Nanobody design against a Spirosoma TonB family protein

The target is a TonB family C-terminal domain-containing protein from Spirosoma.

Target sequence: MMTFQTVRKSMLLLIASLFIGTMTACSQGSSLIKSVQPSEHAEPHEEIFTVVETPPSFPGGMDRFSDYIHQNLRYPADAIKNKVEGRVFVSFLVMYNGRLQDVTVLRGYGYGMNEEAVRLVQSMPSWIPGKQAGRPVNVKYNVVIPFELSSVK

Starting nanobody, numbered sequentially along the chain: QVQLVESGGSLVQPGGSLRLSCAASGRTGSLWAMGWFRQAPGKEREFVAAINLYVNSTNYADSAKGRFTLSRDNTKNTVYLQMNSLKPDDTAVYYCAAGGSSGTLRRPEEYDYWGQGTQVTVSS

This is the structural model for those sequences.
């Protein structure tokens, strides 16, 4: 079933472009870009965004992200033995070409769960990059990797 | 794979109160945030309040501060919006949203899942 997310994301992308337009105005691009630029110089695709018109996404949508976790999570033996459950919070960059970089655990539990969360993210297919003014950009993104003992196979 | 169901929308008089609830079901373990947006006829959908499930912090639109309180049921995937001192300008369809994302939590595109909405009408 096509979800409200698909339709709403399309509509909301148009609204978001006005909010972030100061970084993407093509008619003012070269002069505004230089006046707002990072301290030293801008390599192509080195800027990192946290708010963009089109957020990055897992291929096929975030339901597919949940399927990926469900199908690929290896619950660590130490976590099972000690009955540890929890949500591991992971940050990473979704690059303009869809590759993932700089995978970092923001909050975790030990017992091998942090290492497994990192493995899961690093093993993902390339993501659909975020977009600003119709162009792919690098975006910092956060996800939750849930460890629930009821899911142990 | 997350479904959101809102309830609690009603007709009230100015100065009255309502409590909205949003129950999330499905694969909710990956959700980063839950929140409320509203849309009045002829207007854009606007942010009301959201909770960051990472640090359990809440964020409110200026129009909601001091009057609305977002809370969460620790034992369920349910969030509540307690709305006090309601004004005719609060009349809108209220939508629950949830997602795994980063950013300000104030933008609709940061949310992956949406409810069908519940009507709140404050008589003028």

All structures and effects on binding described here come from computational prediction, and none has been measured in the lab.

Step 1 changes the binder's CDR2 with L53Q, and the prediction places it above the starting design. L53 only grazes the target's R87, F89 and R107, whereas Q53 hydrogen bonds to R87 and, through its backbone, to target R107. A polar amide plausibly suits these arginine neighbours better than leucine does. L53Q is carried forward in the running best.

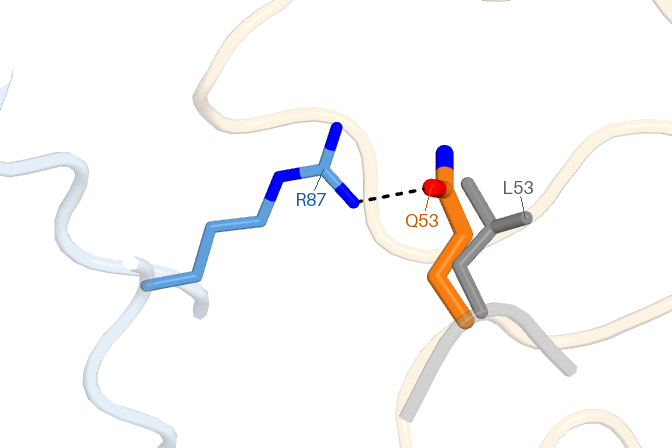
L53Q beside target R87, with the old side chain in gray, the new one in orange and target residues in blue. Throughout, dashed lines are the polar contacts of just the one model drawn; the text follows the consensus of the predictions, so the two can differ.

Step 2 combines N52E in CDR2 with E109I in CDR3, and the variant is predicted to engage the target far less strongly than the running best. Beforehand, N52 has no steady target contact and E109 lightly brushes the target's P55. The variant cannot be placed reliably on the target, and the old contacts do not explain why. Neither change is kept.

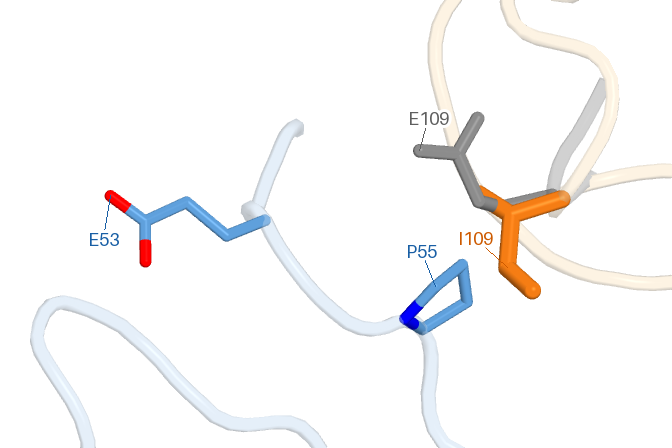
E109I overlaid on the earlier pose, near target E53 and P55.

Step 3 makes L31M in CDR1 and G100N in CDR3, giving a much weaker predicted binder than the running best. L31 only skims the target's M62 and V144. In the variant, M31 and N100 both rest against M62, and position 100 keeps its backbone hydrogen bond to target Y141. These contacts do not account for the loss, and the pair is dropped.

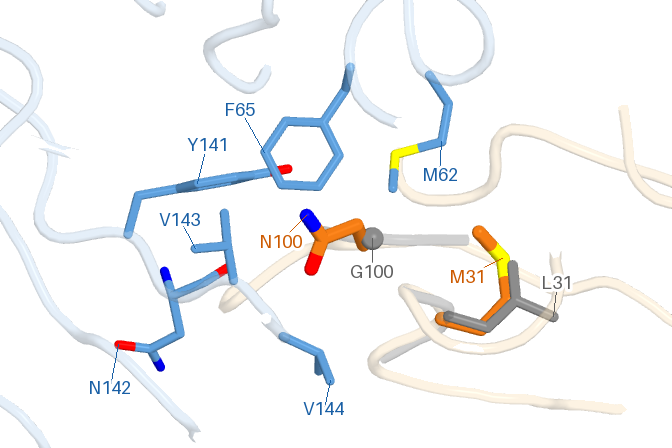
L31M and G100N with target M62, F65 and Y141 through V144.

Step 4 introduces R27S in CDR1 and G100A, and in their presence modelled binding appears greatly diminished. R27 lies against S66 and H70 on a target helix and forms a salt bridge with D67, while the G100 backbone bonds to target Y141. The variant has no dependable pose. Serine cannot supply the salt bridge, though the alanine may also contribute to the loss. Both are discarded.

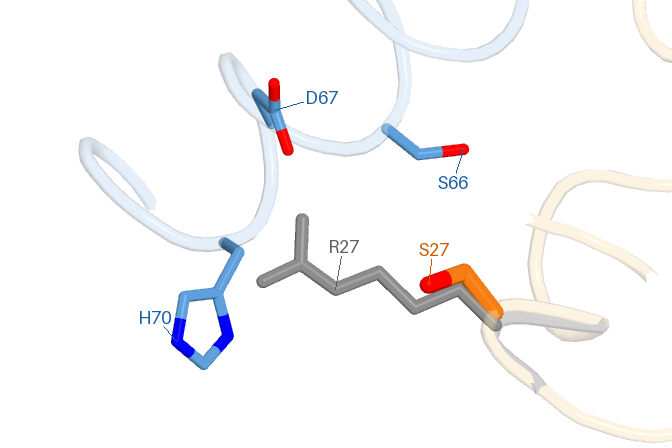
R27S overlaid on the earlier pose, beside target S66, D67 and H70.

Step 5 puts Y54R in CDR2 and Y113W in CDR3: by prediction, a far poorer binder than the running best. Y54 sits against the target's F89, L106 and R107, with a backbone hydrogen bond to that arginine. Y113 touches target M62 and D63 and hydrogen bonds to both the side chain and backbone of D63. No clear pose emerges afterwards. Repulsion between R54 and target R107, or loss of the Y113 hydroxyl, could be responsible. Both tyrosines stay.

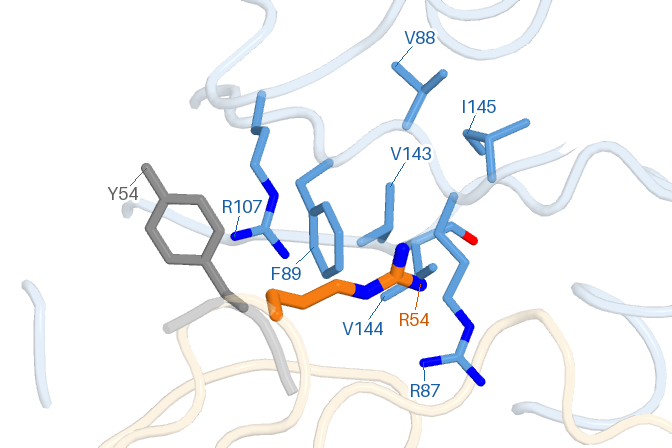
Y54R overlaid on the earlier pose, with target residues including R87, F89 and R107.

Step 6 is G103D in CDR3, for which predicted binding deteriorates sharply. G103 makes only glancing contact with the target's T50, and the variant's placement is uncertain. So small a contact explains little. The loop may need glycine's flexibility, or may have no room for a charged side chain here. G103 is retained.

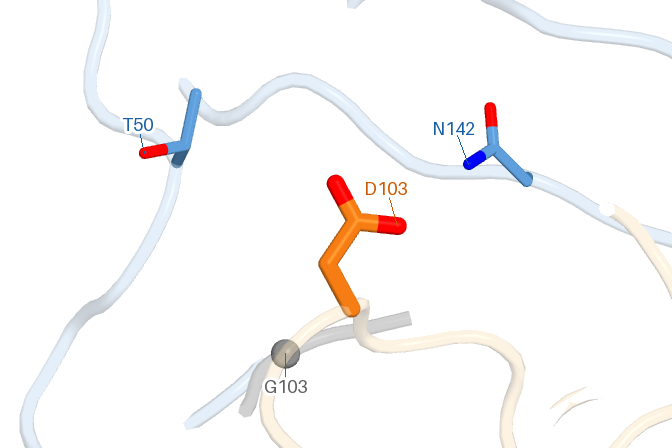
G103D overlaid on the earlier pose, near target T50 and N142.

Step 7 pairs R27Q with S30L in CDR1, and the computation ranks the variant far below the running best. R27 pairs with the target's D67 and S30 rests on target F65, but the new contacts cannot be read with confidence. Losing the positive charge is a plausible cause, although the leucine's effect cannot be separated from it. The running best is unchanged.

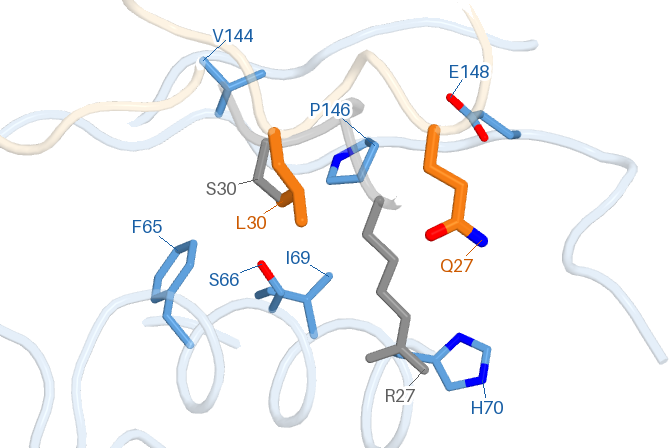
R27Q and S30L among target residues including F65, S66, I69, H70 and P146.

Step 8 makes R27V alone, and this variant is expected to engage the target much less strongly than the running best. It finds no reliable pose, and here the loss belongs to position 27. A short, neutral valine presumably replaces neither the salt bridge to target D67 nor the arginine's reach along S66 and H70. R27 stays.

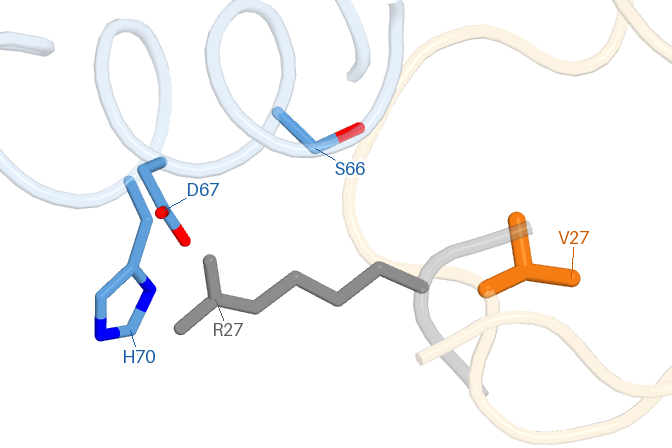
R27V overlaid on the earlier pose, beside target S66, D67 and H70.

Step 9 combines R27H with S101V in CDR3, and the result is a far weaker binder than the running best in the model. S101 has only faint contact with the target's P55 and Y141, and the variant's pose is unresolved. Histidine is shorter than arginine and mostly uncharged, so losing the pairing with target D67 may be enough to explain this. Neither change is carried forward.

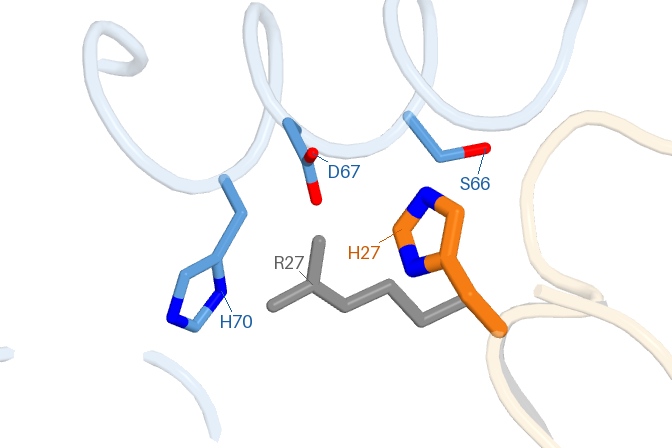
R27H overlaid on the earlier pose, beside target S66, D67 and H70.

Step 10 brings in R27V and Y113P, with which predicted binding appears severely reduced. The side chains that bond to the target's D67 and D63 are both gone, and the binder has no trustworthy placement. R27V is already very costly alone, so the step says little about the proline. Both are set aside.

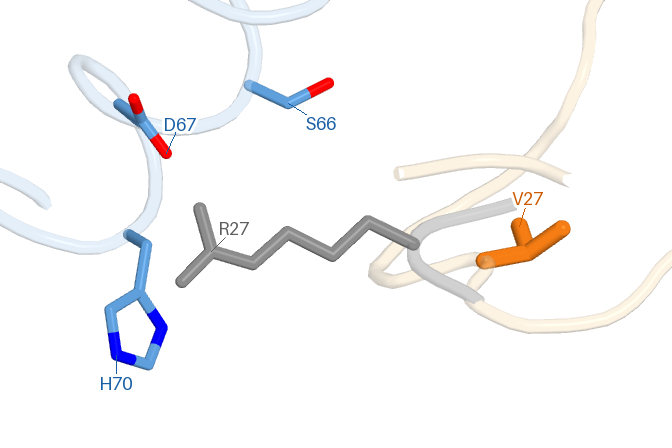
R27V from the paired change, overlaid on the earlier pose with target S66, D67 and H70.

Step 11 makes G100K and Y113R: likely a much poorer binder than the running best, according to the prediction. The binder adopts a different pose. Position 100 trades its backbone bond to target Y141 for a salt bridge with target D67, and R113 makes no lasting contact where tyrosine holds M62 and D63. The new salt bridge apparently cannot make up for what is lost, and the pair is dropped.

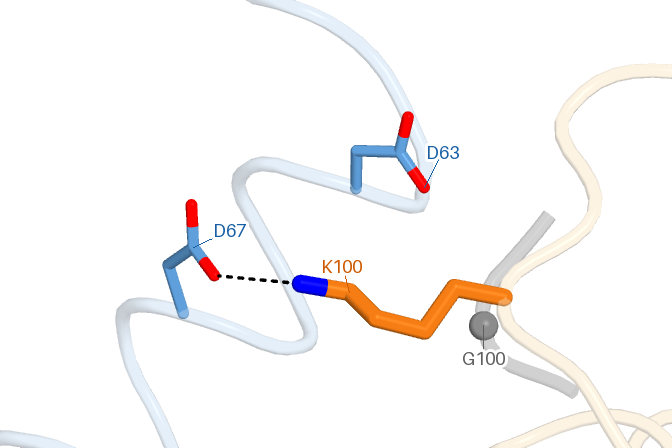
G100K near target D63 and D67, with the old binder overlaid on the new pose.

Step 12 makes S30F and W32N in CDR1, and predicted binding improves. S30 touches only the target's F65, while F30 reaches M62, F65, S66 and I69 on the helix and P146 on a strand. W32 covers target F89, N142, V143 and V144, of which N32 keeps only V144. Elsewhere, binder R27 exchanges packing on target S66 for a hydrogen bond, and G100 loses its bond to target Y141. The ring's fit in a largely hydrophobic patch is a plausible source of the gain, though this step does not separate the changes. Both enter the running best alongside L53Q.

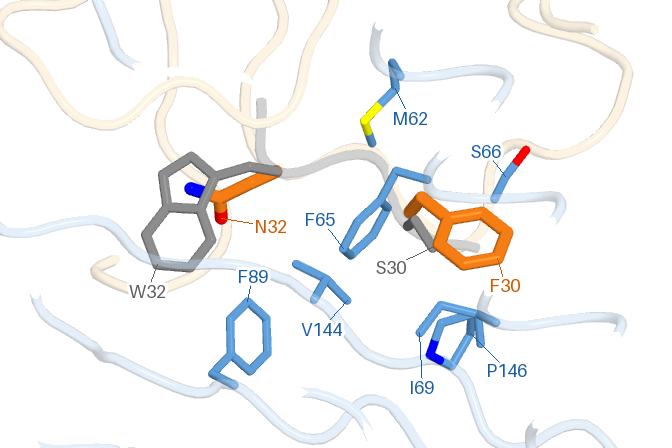
S30F and W32N with target M62, F65, S66, I69, F89, V144 and P146.

Step 13 applies F30S and Q53L, and the prediction puts the variant far below the running best. This removes the ring lying against the target helix, along with the glutamine that bonds to target R87 and touches F89. No convincing pose remains. The variant amounts to the starting design with only W32N, which suggests that asparagine offers little on its own. F30 and Q53 stay.

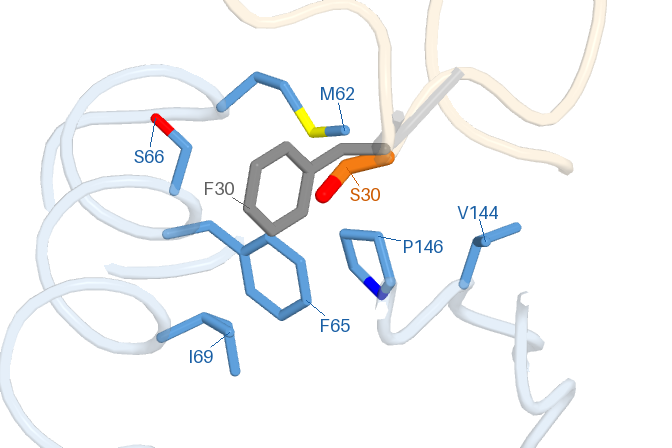
F30S overlaid on the earlier pose, with target M62, F65, S66, I69, V144 and P146.

Step 14 pairs Y54L with S101P, and the variant is computed to engage the target about as strongly as the running best. L54 keeps the contact with target F89 and the backbone bond to target R107, but no longer packs against L106 or that arginine. P101 rests on target N142, where serine only brushes Y141. Binder R27 and N32 gain packing on target S66 and F89 respectively, and S102 bonds to the N142 backbone. Gains and losses may cancel, and the changes are not adopted.

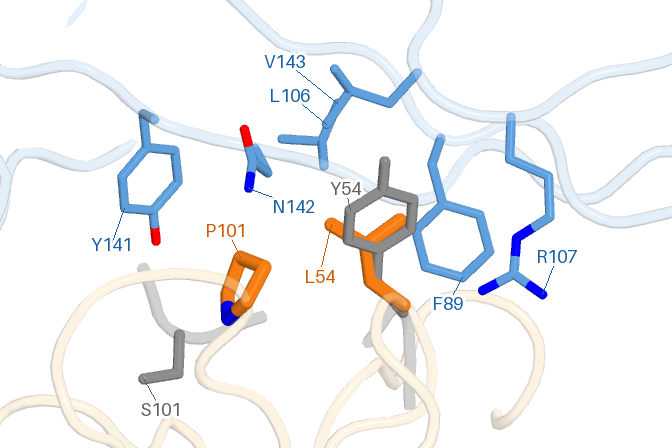
Y54L and S101P with target F89, L106, R107 and Y141 through V143.

Step 15 makes N32W, and the variant is essentially no different from the running best in predicted binding. Tryptophan extends the contact from target V144 to F89, N142 and V143, and binder S102 gains a bond to the N142 backbone, without evident benefit. Since either residue serves at position 32 when F30 is present, the gain in step 12 can be traced to S30F. The running best keeps N32.

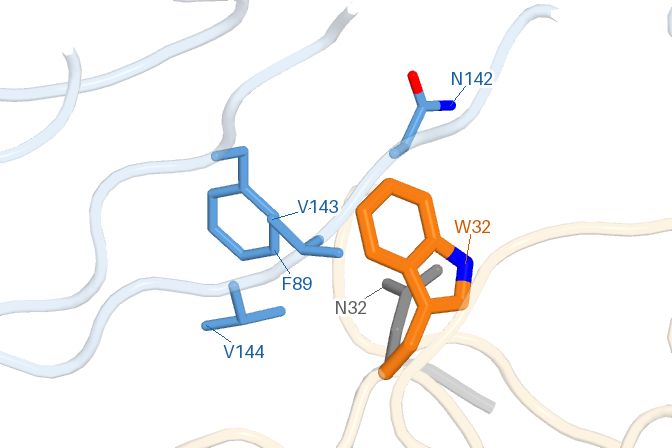
N32W against target F89, N142, V143 and V144.

Step 16 introduces N32D and Y113A, and with them modelled binding appears much diminished. N32 touches the target's V144, while Y113 lies on target M62 and D63 and hydrogen bonds to the latter. The variant cannot be positioned with confidence. A charge beside a hydrophobic strand residue and the loss of the tyrosine could each be costly. Neither change is kept.

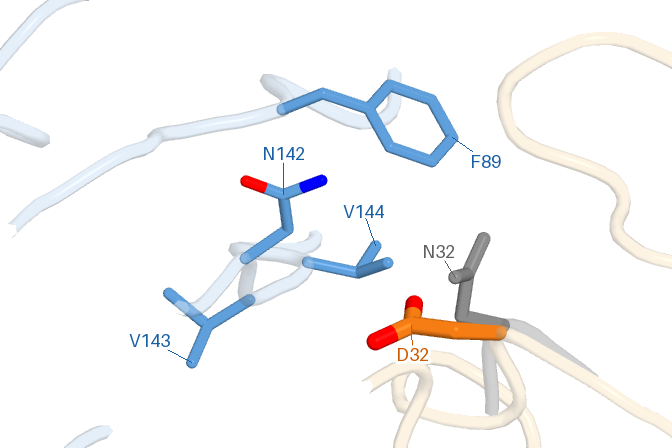
N32D overlaid on the earlier pose, near target F89, N142, V143 and V144.

Step 17 is F30S alone: a far poorer predicted binder than the running best. Serine still touches target F65 and adds a hydrogen bond to the V144 backbone, but gives up M62, S66, I69 and P146. Binder N77 gains a bond to target R87, while R27 loses its bond to target S66. The new polar contacts seem a poor substitute for burying an aromatic ring, and F30 stays.

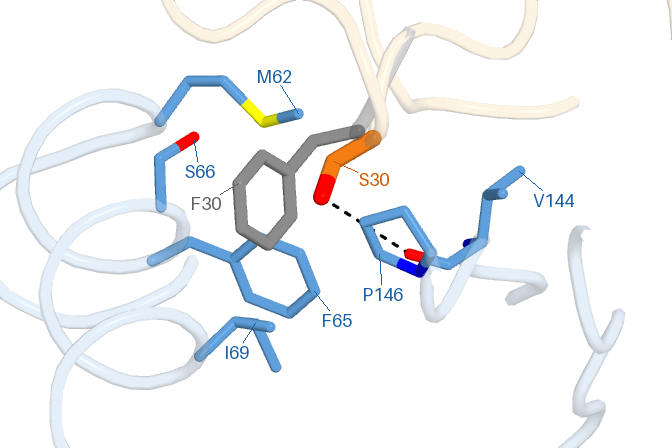
F30S with target M62, F65, S66, I69, V144 and P146, the old binder overlaid on the new pose.

Step 18 combines N32W with E109I, and binding is predicted to improve. W32 again spreads from target V144 across F89, N142 and V143. I109 sits against target P55, as the glutamate does, and the binder's R107 loses its packing and hydrogen bond with target E53. N32W alone is neutral in step 15, so E109I makes the difference, at least alongside W32. A nonpolar side chain may suit the proline ring better. This also casts suspicion on N52E in step 2, although the background differs. Both changes are kept.

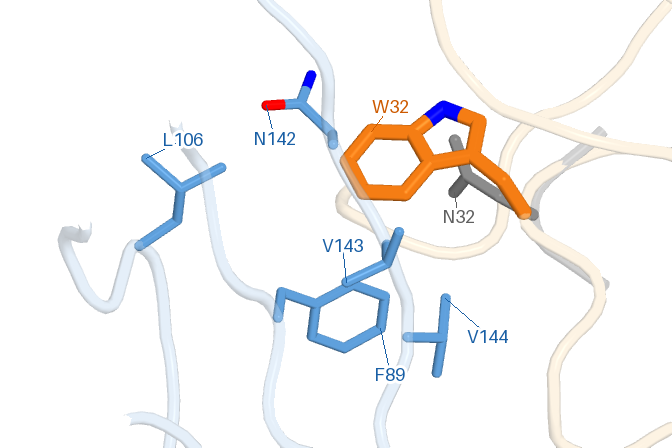
N32W with target F89, L106, N142, V143 and V144.

The design from step 18 is the best overall. It differs from the start by S30F, L53Q and E109I, with position 32 back to tryptophan. Its predicted binding is far better than that of the start, and its interface is modelled with confidence.

Final sequence: QVQLVESGGSLVQPGGSLRLSCAASGRTGFLWAMGWFRQAPGKEREFVAAINQYVNSTNYADSAKGRFTLSRDNTKNTVYLQMNSLKPDDTAVYYCAAGGSSGTLRRPIEYDYWGQGTQVTVSS

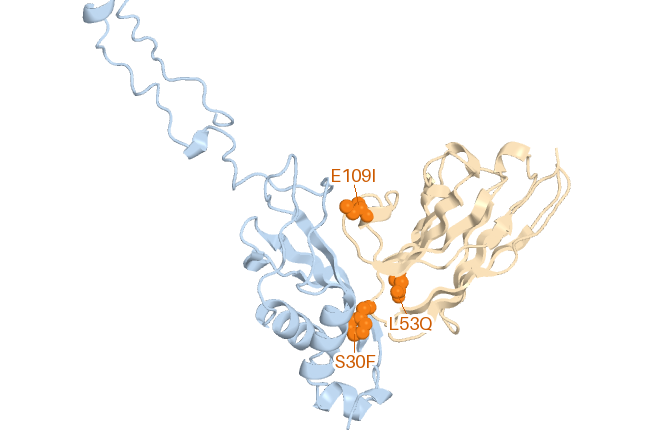
The final complex, with the target in pale blue, the binder in pale orange and side chains that differ from the start as orange spheres.

Along the target helix, the predictions favor a binder with arginine at 27, to pair with D67, and phenylalanine at 30, to cover the hydrophobic patch at F65, I69 and nearby P146. Single changes support both. Tyrosine at 113 meets target M62 and D63 and looks worth keeping, although it is only ever replaced together with another residue.

Along the target strands, they favor a polar glutamine at binder position 53 to bond with R87, and a hydrophobic side chain at 54 against F89, either tyrosine or, alongside S101P, leucine. Position 32 accepts tryptophan or asparagine when F30 is present. With F30 and W32 in place, nonpolar isoleucine is preferred to glutamate at 109, beside the target's P55.

The predictions most clearly disfavor removing R27, shrinking F30 to serine and putting aspartate in place of G103. Variants that replace G100 or add a charge at binder positions 32, 52 or 54 also fare badly, though each carries a second change. Extra contacts alone are a poor guide, since several variants gain them without any gain in predicted binding.